Engineer: A lysine sits between an alanine and a serine on a loop of our target, the bacterial UPF0235 protein HUU60_11145, with more positive side chains close by.

The target sequence is: MVIKVKVIPRSAKNSLEETADGSYVARVTAPPIEGAANEAVIKLLAEHFDAAKSRIKLLSGAKSRMKRFELCE

The starting minibinder, 93 residues long, is: QQYFNYGMTDEELEALAEELIENGDRTAAAETLLYYFIDGDELLEAFRQAKSPEAQFEFAKREVLEVLEEGENDPGMQNDPFFQRSLEWLRQQ

Predicted structure:
């Protein structure tokens, strides 16, 4: 399953919200550490889908606010 | 010199970027696009460390183009006028 996520960096807390079109908005705290936003989003998605983090893979948008993830079986 | 801040909405950032492009301030425009399209501060900090406005522009152009070209075939991005204008403008620079 492919999951589209728009990331809003520099937020006060980490949160995830599903939008009407089935995509997600993830608010993340954005430390100046490479990959921190991606890890925060993976954690939010894992919690939301009640899945192990290893089942969630970044497909595209490693540096982008517009990211795509795969929830693997 | 920072033209934008963390309190600005996406619409405000888009308007700022378009104004900077129209005025020919391409380095500030590219910085605004870097902030708008990139998900953290590490690339913005690297931008600020570059040794000249020309180096800053080339850094931001490269990083933003990489992100935009990765998303170019995404249907959501194909319908986003700001995404399309940003991609087109950077390719012309």
């Amino acid at each position: 399953m492919v999951i589209k996520v728009k990331v809003i960096p520099r937020s006060a807390k980490n949160s995830l919200e599903e939008t009407a079109d089935g995509s997600y908005v993830a608010r993340v705290t954005a430390p100046p550490i490479e990959g921190a936003a991606n890890e925060a989003v993976i954690k939010l998605l894992a919690e939301h889908f009640d899945a192990a983090k290893s089942r969630i893979k970044l497909l595209s948008g490693a540096k982008s606010r517009m990211k795509r993830f795969e929830l693997c079986e | 010199q920072q033209y934008f801040n963390y309190g600005m909405t996406d619409e405000e950032l888009e308007a700022l970027a378009e104004e900077l492009i129209e005025n020919g301030d391409r380095t500030a425009a590219a910085e605004t696009l870097l902030y708008y399209f990139i998900d953290g501060d590490e690339l913005l900090e690297a931008f600020r460390q570059a040794k000249s406005p020309e180096a800053q522009f080339e850094f931001a152009k490269r990083e933003v183009l990489e992100v935009l070209e990765e998303g170019e075939n995404d249907p959501g991005m194909q319908n986003d006028p700001f995404f399309q204008r940003s991609l087109e403008w950077l390719r012309q620079q």

What are your answers based on?

Analyst: Every structure and outcome here is a computed prediction, with no laboratory measurement behind it.

Engineer: The first round is M77→Y, in the binder's fifth helix. The starting design has no reliable placement on the target, so its contacts are unknown. Is the prediction a gain, a loss or no change?

Analyst: No real change. The larger aromatic side chain leaves the placement uncertain, and the starting design remains the parent sequence, our best so far.

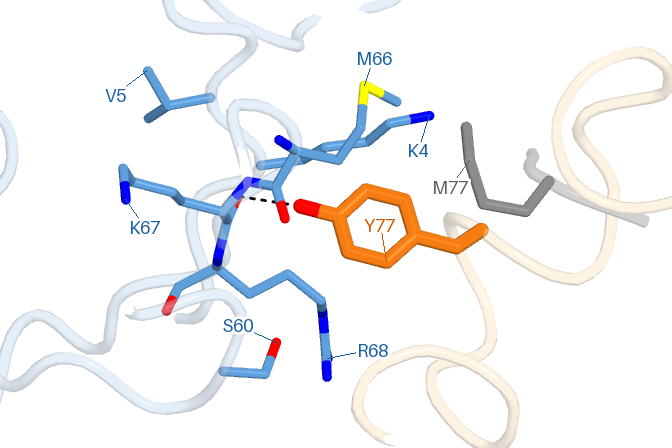
Binder M77→Y is shown near target K4, M66 and R68, with the old side chain gray, the new one orange and target residues blue. These views use one predicted model apiece and draw its polar contacts as dashes; the text follows the consensus of the predictions, so the two can differ.

Engineer: Next is E42→R + V67→L + D74→E, in the binder's third helix, fourth helix and a loop. Assess whether that damages predicted binding.

Analyst: It does; modelled binding suffers, and the placement stays unresolved. Turning an acid into an arginine may suit a positively charged site poorly, but the three effects can't be separated.

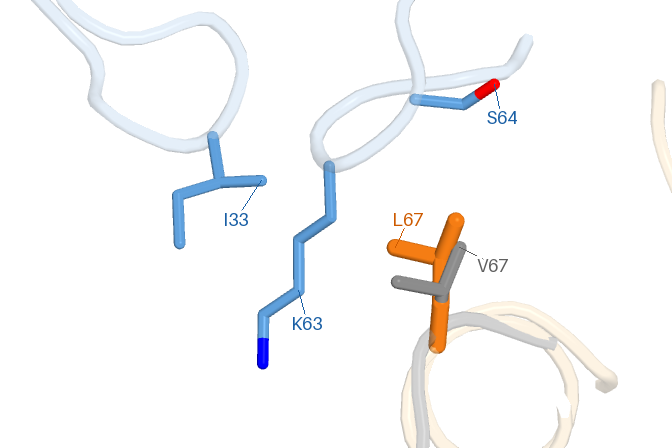
Binder V67→L is shown with target I33, K63 and S64.

Engineer: Which direction does computed binding move with the binder's V67→A alone?

Analyst: Downward. Alanine offers less hydrophobic surface than valine, but there are no dependable contacts to explain the result.

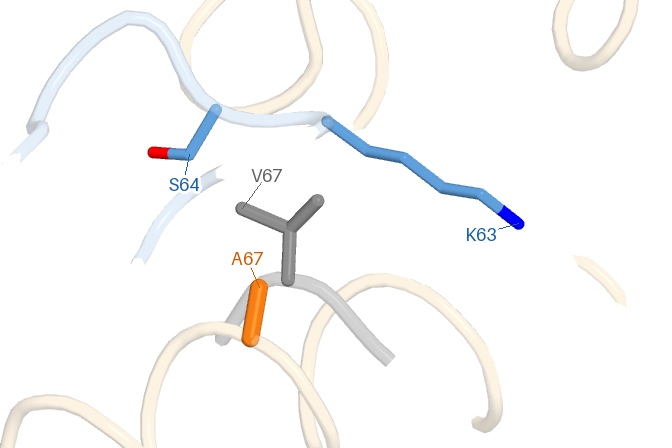
Binder V67→A is shown with target K63 and S64.

Engineer: G7→E + F37→V + D39→G alters two binder loop positions and removes a ring from the second helix. Is predicted binding stronger or weaker?

Analyst: Weaker. The binder still finds no settled position. Removing one glycine and adding another could change how the loops bend, though that is conjecture.

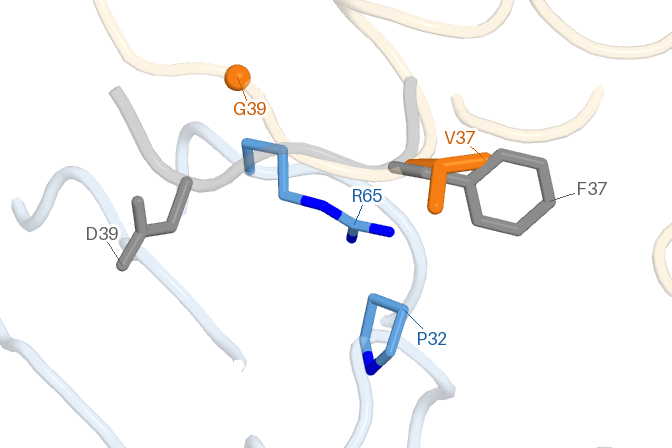
Binder D39→G and F37→V are shown with target P32 and R65.

Engineer: Any expected binding penalty from I38→W, in the loop after the binder's second helix?

Analyst: Yes, a penalty, so the parent sequence stands. The rigid double ring may be too bulky here, but the placement is too uncertain to tell.

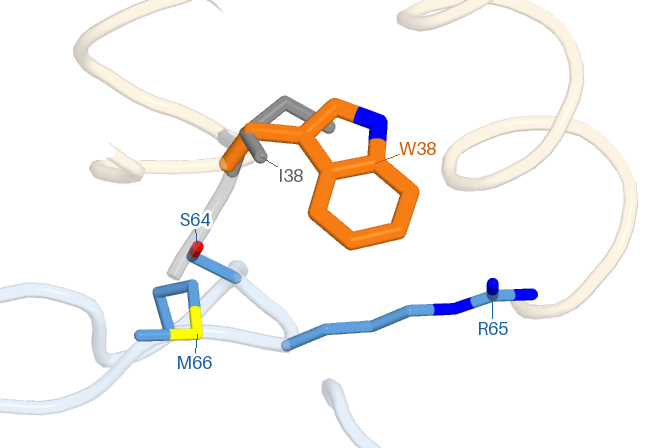
Binder I38→W is shown with target S64, R65 and M66.

Engineer: L43→Y + G71→E changes the binder's third and fourth helices, again with no known contacts beforehand. Is it a predicted improvement or a regression?

Analyst: An improvement, and it becomes the parent sequence. The binder now takes a well-defined position. Its Y43 rests against target K63, that loop lysine, while its E71 hydrogen-bonds to target S60 and forms a salt bridge with target R68. A ring suits lysine's long hydrocarbon stem, and glutamate supplies a charge that glycine lacks, so either or both may be responsible.

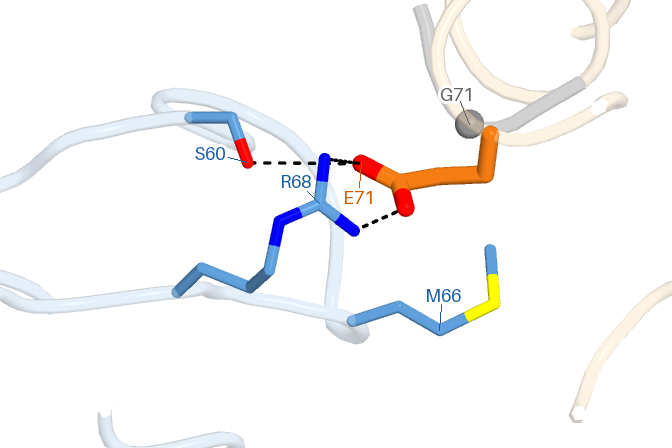
Binder G71→E is shown with target S60, M66 and R68.

Engineer: Now D41→Y, in the binder's third helix. The aspartate pairs with target R10 and lies against target P32, sharing a backbone hydrogen bond with it. Gain, loss or no change in the prediction?

Analyst: Essentially no change, and it isn't kept. The tyrosine retains the backbone bond and covers target P31, P32 and I33, but gives up the salt bridge. Elsewhere, binder Y36 settles against target R65, binder D10 loses target K6, and binder E42 no longer sits near the like charge of target E34. The gains and losses plausibly cancel.

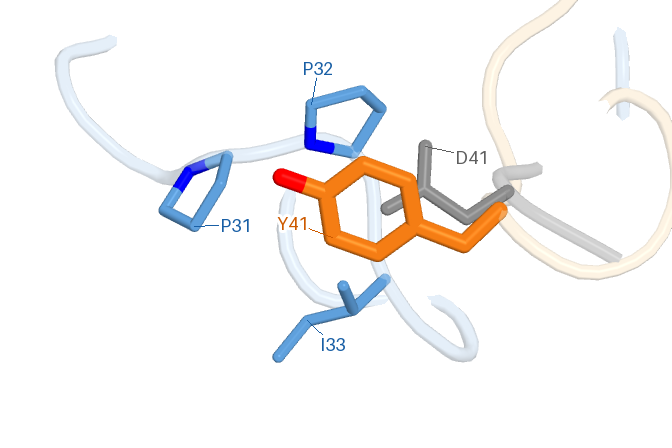
Binder D41→Y is shown with target P31, P32 and I33.

Engineer: Take D10→A + F37→Y + D39→G. D10, in the binder's first helix, forms salt bridges with target K6 and R65. Binder F37 touches target M66 and bonds backbone to backbone with R65. Binder D39 makes a similar bond with target K63, contacts S64 and R65, and pairs with K67. Does this damage modelled binding?

Analyst: It does, severely, and the defined placement is lost. Removing two acids that served three positive target residues is a likely cause, though the added hydroxyl may also matter.

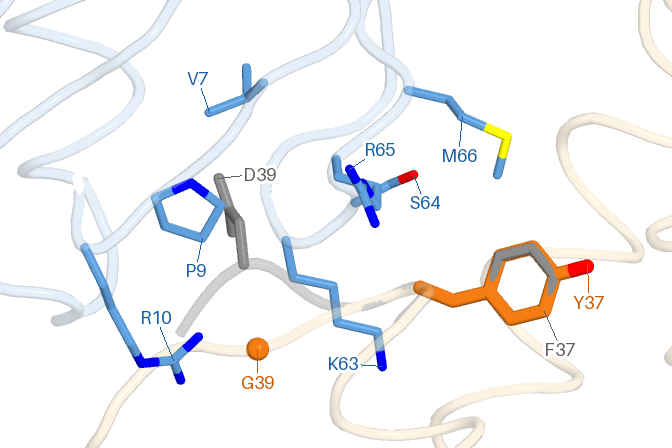
Binder D39→G and F37→Y are shown with target K63, S64, R65 and M66.

Engineer: D39→A + Y43→L replaces the binder's acid at target K67 and its ring at target K63. Which way does predicted binding move?

Analyst: Sharply downward, with no trustworthy placement left. Alanine can't form the salt bridge and leucine lacks tyrosine's flat face, so both may contribute.

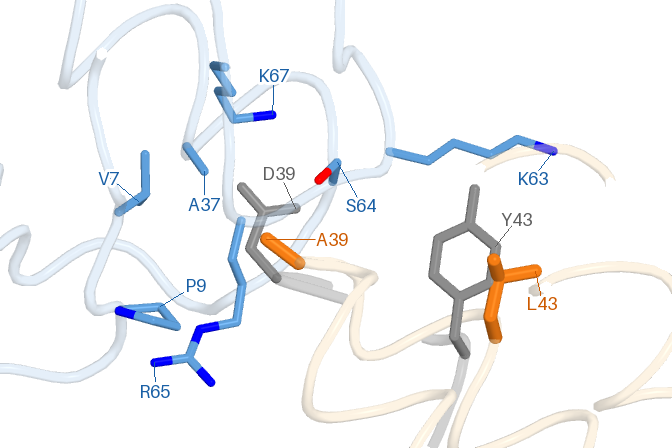
Binder D39→A and Y43→L are shown with target A37, K63, S64 and K67.

Engineer: What about Y36→P + I38→E? Y36, in the binder's second helix, hydrogen-bonds through its backbone to target R65, and binder I38 leans on target K63. Stronger or weaker, as computed?

Analyst: Much weaker, and the binder's position becomes uncertain. Proline may distort the helix, and glutamate may be a poor replacement for hydrophobic contact, even beside a lysine.

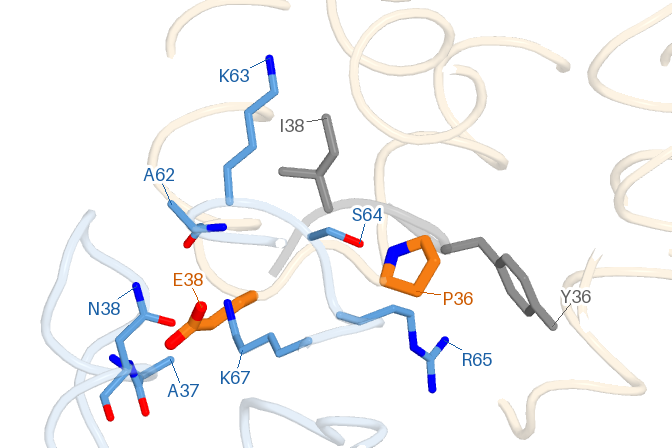
Binder I38→E and Y36→P are shown with target K63, S64, R65 and K67.

Engineer: In D10→P + V67→Q, the binder's aspartate is the one bridging target K6 and R65, and its valine sits against target K63 and S64. Any predicted binding penalty?

Analyst: Yes, a heavy one, and no contacts can be assigned. Proline removes the charge and may strain the first helix, while glutamine puts a polar group where a hydrophobic one fits. Either could be at fault.

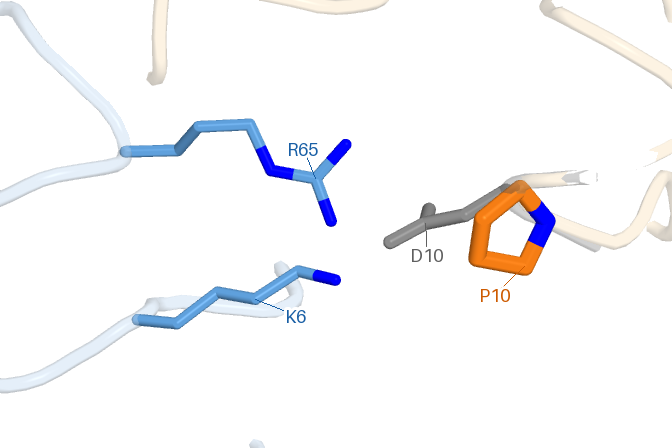
Binder D10→P is shown with target K6 and R65.

Engineer: E63→Y replaces a glutamate in the binder's fourth helix that forms a salt bridge with target K63. Improvement or regression in modelled binding?

Analyst: A regression, and the placement is again unreliable. As a lone substitution, it suggests that this position needs the negative charge to meet the lysine, and that a ring can't stand in.

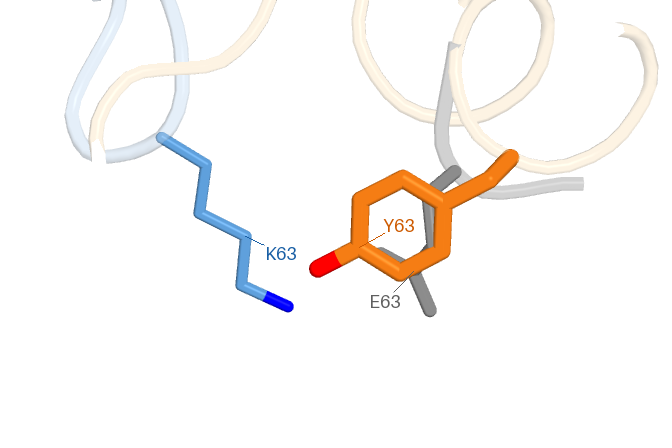
Binder E63→Y is shown with target K63.

Engineer: I38→M changes the binder's loop isoleucine that rests on target K63. Is that a computed gain, a loss or no change?

Analyst: A large gain, giving a new parent sequence. Methionine still lies against the lysine. Binder Y36 adds a hydrogen bond and packing with target R65, and binder D39 reaches target A37. Binder D41 lets go of target P32, and the like charges of binder E42 and target E34 are no longer close. A flexible, unbranched hydrophobic chain may let the loop seat better than isoleucine does. That would fit the poor showing of tryptophan and glutamate, although one comes in an earlier parent sequence and the other alongside a proline.

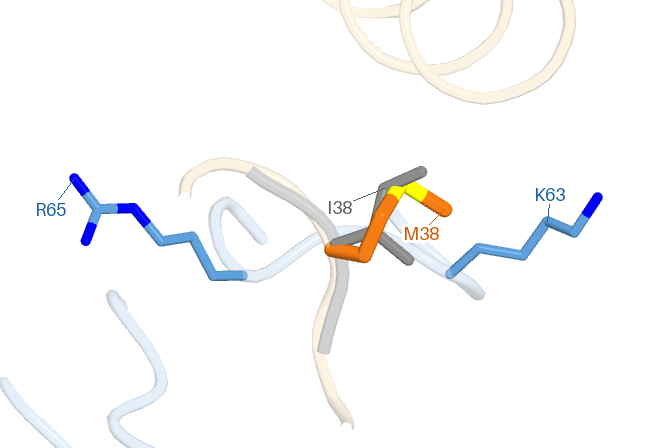
Binder I38→M is shown with target K63 and R65.

Engineer: Consider A17→G + V67→A + M77→Y. A17, in the binder's first helix, has no consistent target contact. Binder V67 meets target K63 and S64, and binder M77 meets target M66. Assess whether this harms predicted binding.

Analyst: It doesn't; predicted binding improves, and all three enter the parent sequence. Binder G17 still has no regular contact, A67 only grazes target S64 and M66, and the new tyrosine rests on that same methionine. Binder E71 also gains contact with target M66, while binder Y36 loses its added hydrogen bond to target R65. Alone in the starting design, V67→A does worse and M77→Y is neutral, so context seems to matter. The fit around target M66 may be closer, but no single substitution can take the credit.

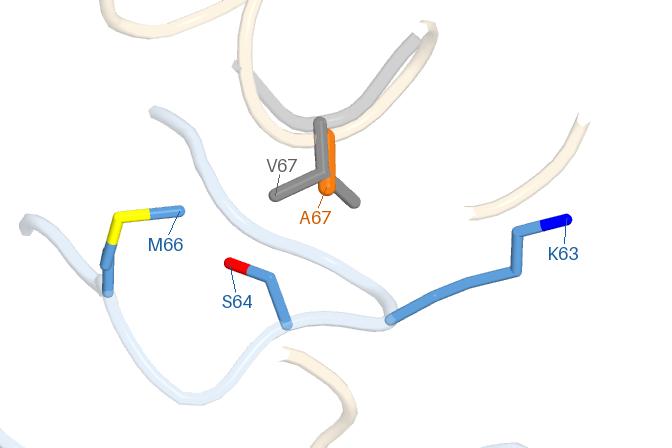
Binder V67→A is shown with target K63, S64 and M66.

Engineer: Next, D39→G + E71→Q + Y77→F. Binder D39 contacts target A37, K63, S64 and K67, with its backbone bond and salt bridge intact. Binder E71 engages target S60, M66 and R68, and binder Y77 touches target M66. Where does expected binding go?

Analyst: Steeply downward, and the binder shifts. Its G39 merely brushes target P9 and R65. Its Q71 contacts target S60 and G61 and hydrogen-bonds to S60 and the M66 backbone, while its F77 lies on target M66 and R68. The aromatic contacts of the second helix rearrange too. The salt bridges to target K67 and R68 from the replaced acids are gone, and the new contacts apparently can't compensate.

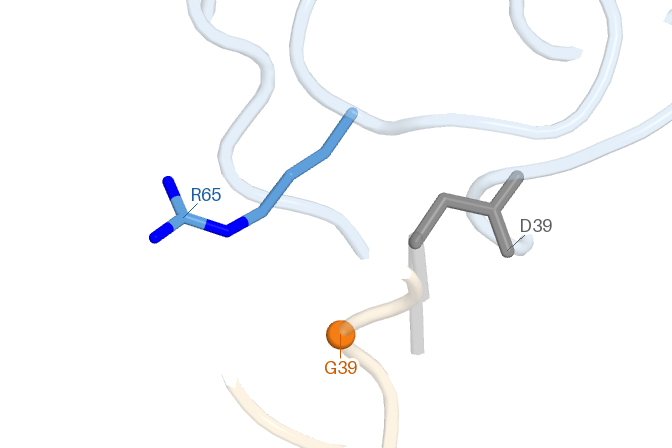
Binder D39→G is shown with target R65.

Engineer: And the binder's D39→A by itself, starting from those same aspartate contacts: stronger or weaker in the prediction?

Analyst: Much weaker. Alanine keeps the backbone bond to target K63 and still touches S64, but loses the salt bridge to target K67 and the remaining packing. This isolates the aspartate side chain, and suggests that its loss also contributes in every other round that replaces it.

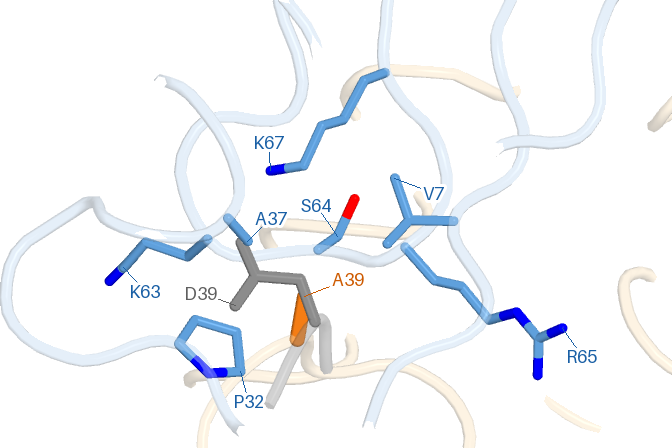
Binder D39→A is shown with target A37, K63, S64 and K67.

Engineer: Which design comes out best overall?

Analyst: The one carrying A17→G + I38→M + L43→Y + V67→A + G71→E + M77→Y. It is predicted to bind far better than the start, with a confidently modelled interface.

Its sequence is: QQYFNYGMTDEELEALGEELIENGDRTAAAETLLYYFMDGDEYLEAFRQAKSPEAQFEFAKREVLEALEEEENDPGYQNDPFFQRSLEWLRQQ

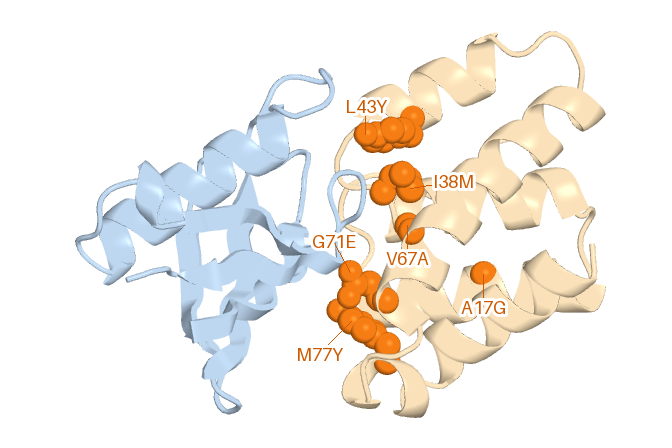
The whole final complex is shown with the target pale blue, the binder pale orange and the side chains that differ from the start as orange spheres.

Engineer: So what does this target want from a binder?

Analyst: The predictions favor acids facing its positive residues. Binder D39, paired with target K67, has the clearest support, followed by binder E63 at target K63. The binder also sets D10 against target K6 and R65, D41 against R10, E66 against K63, E71 against R68, and D74 against K4 and R68.

They also favor packing among those charges. Target K63 takes a flexible methionine at binder position 38 and a tyrosine at 43, while target M66 meets the rings of binder F37, Y77 and F83. The backbones of binder Y36, F37 and D39 hydrogen-bond to the target loop at R65 and K63.

The predictions argue against removing the acids at binder positions 39 and 63, and against tryptophan at 38. Prolines at 10 and 36 look risky too, though that evidence comes only from combined substitutions. At binder position 67, alanine appears in an improvement only with other changes and an established interface, so it is best judged together with its neighbors.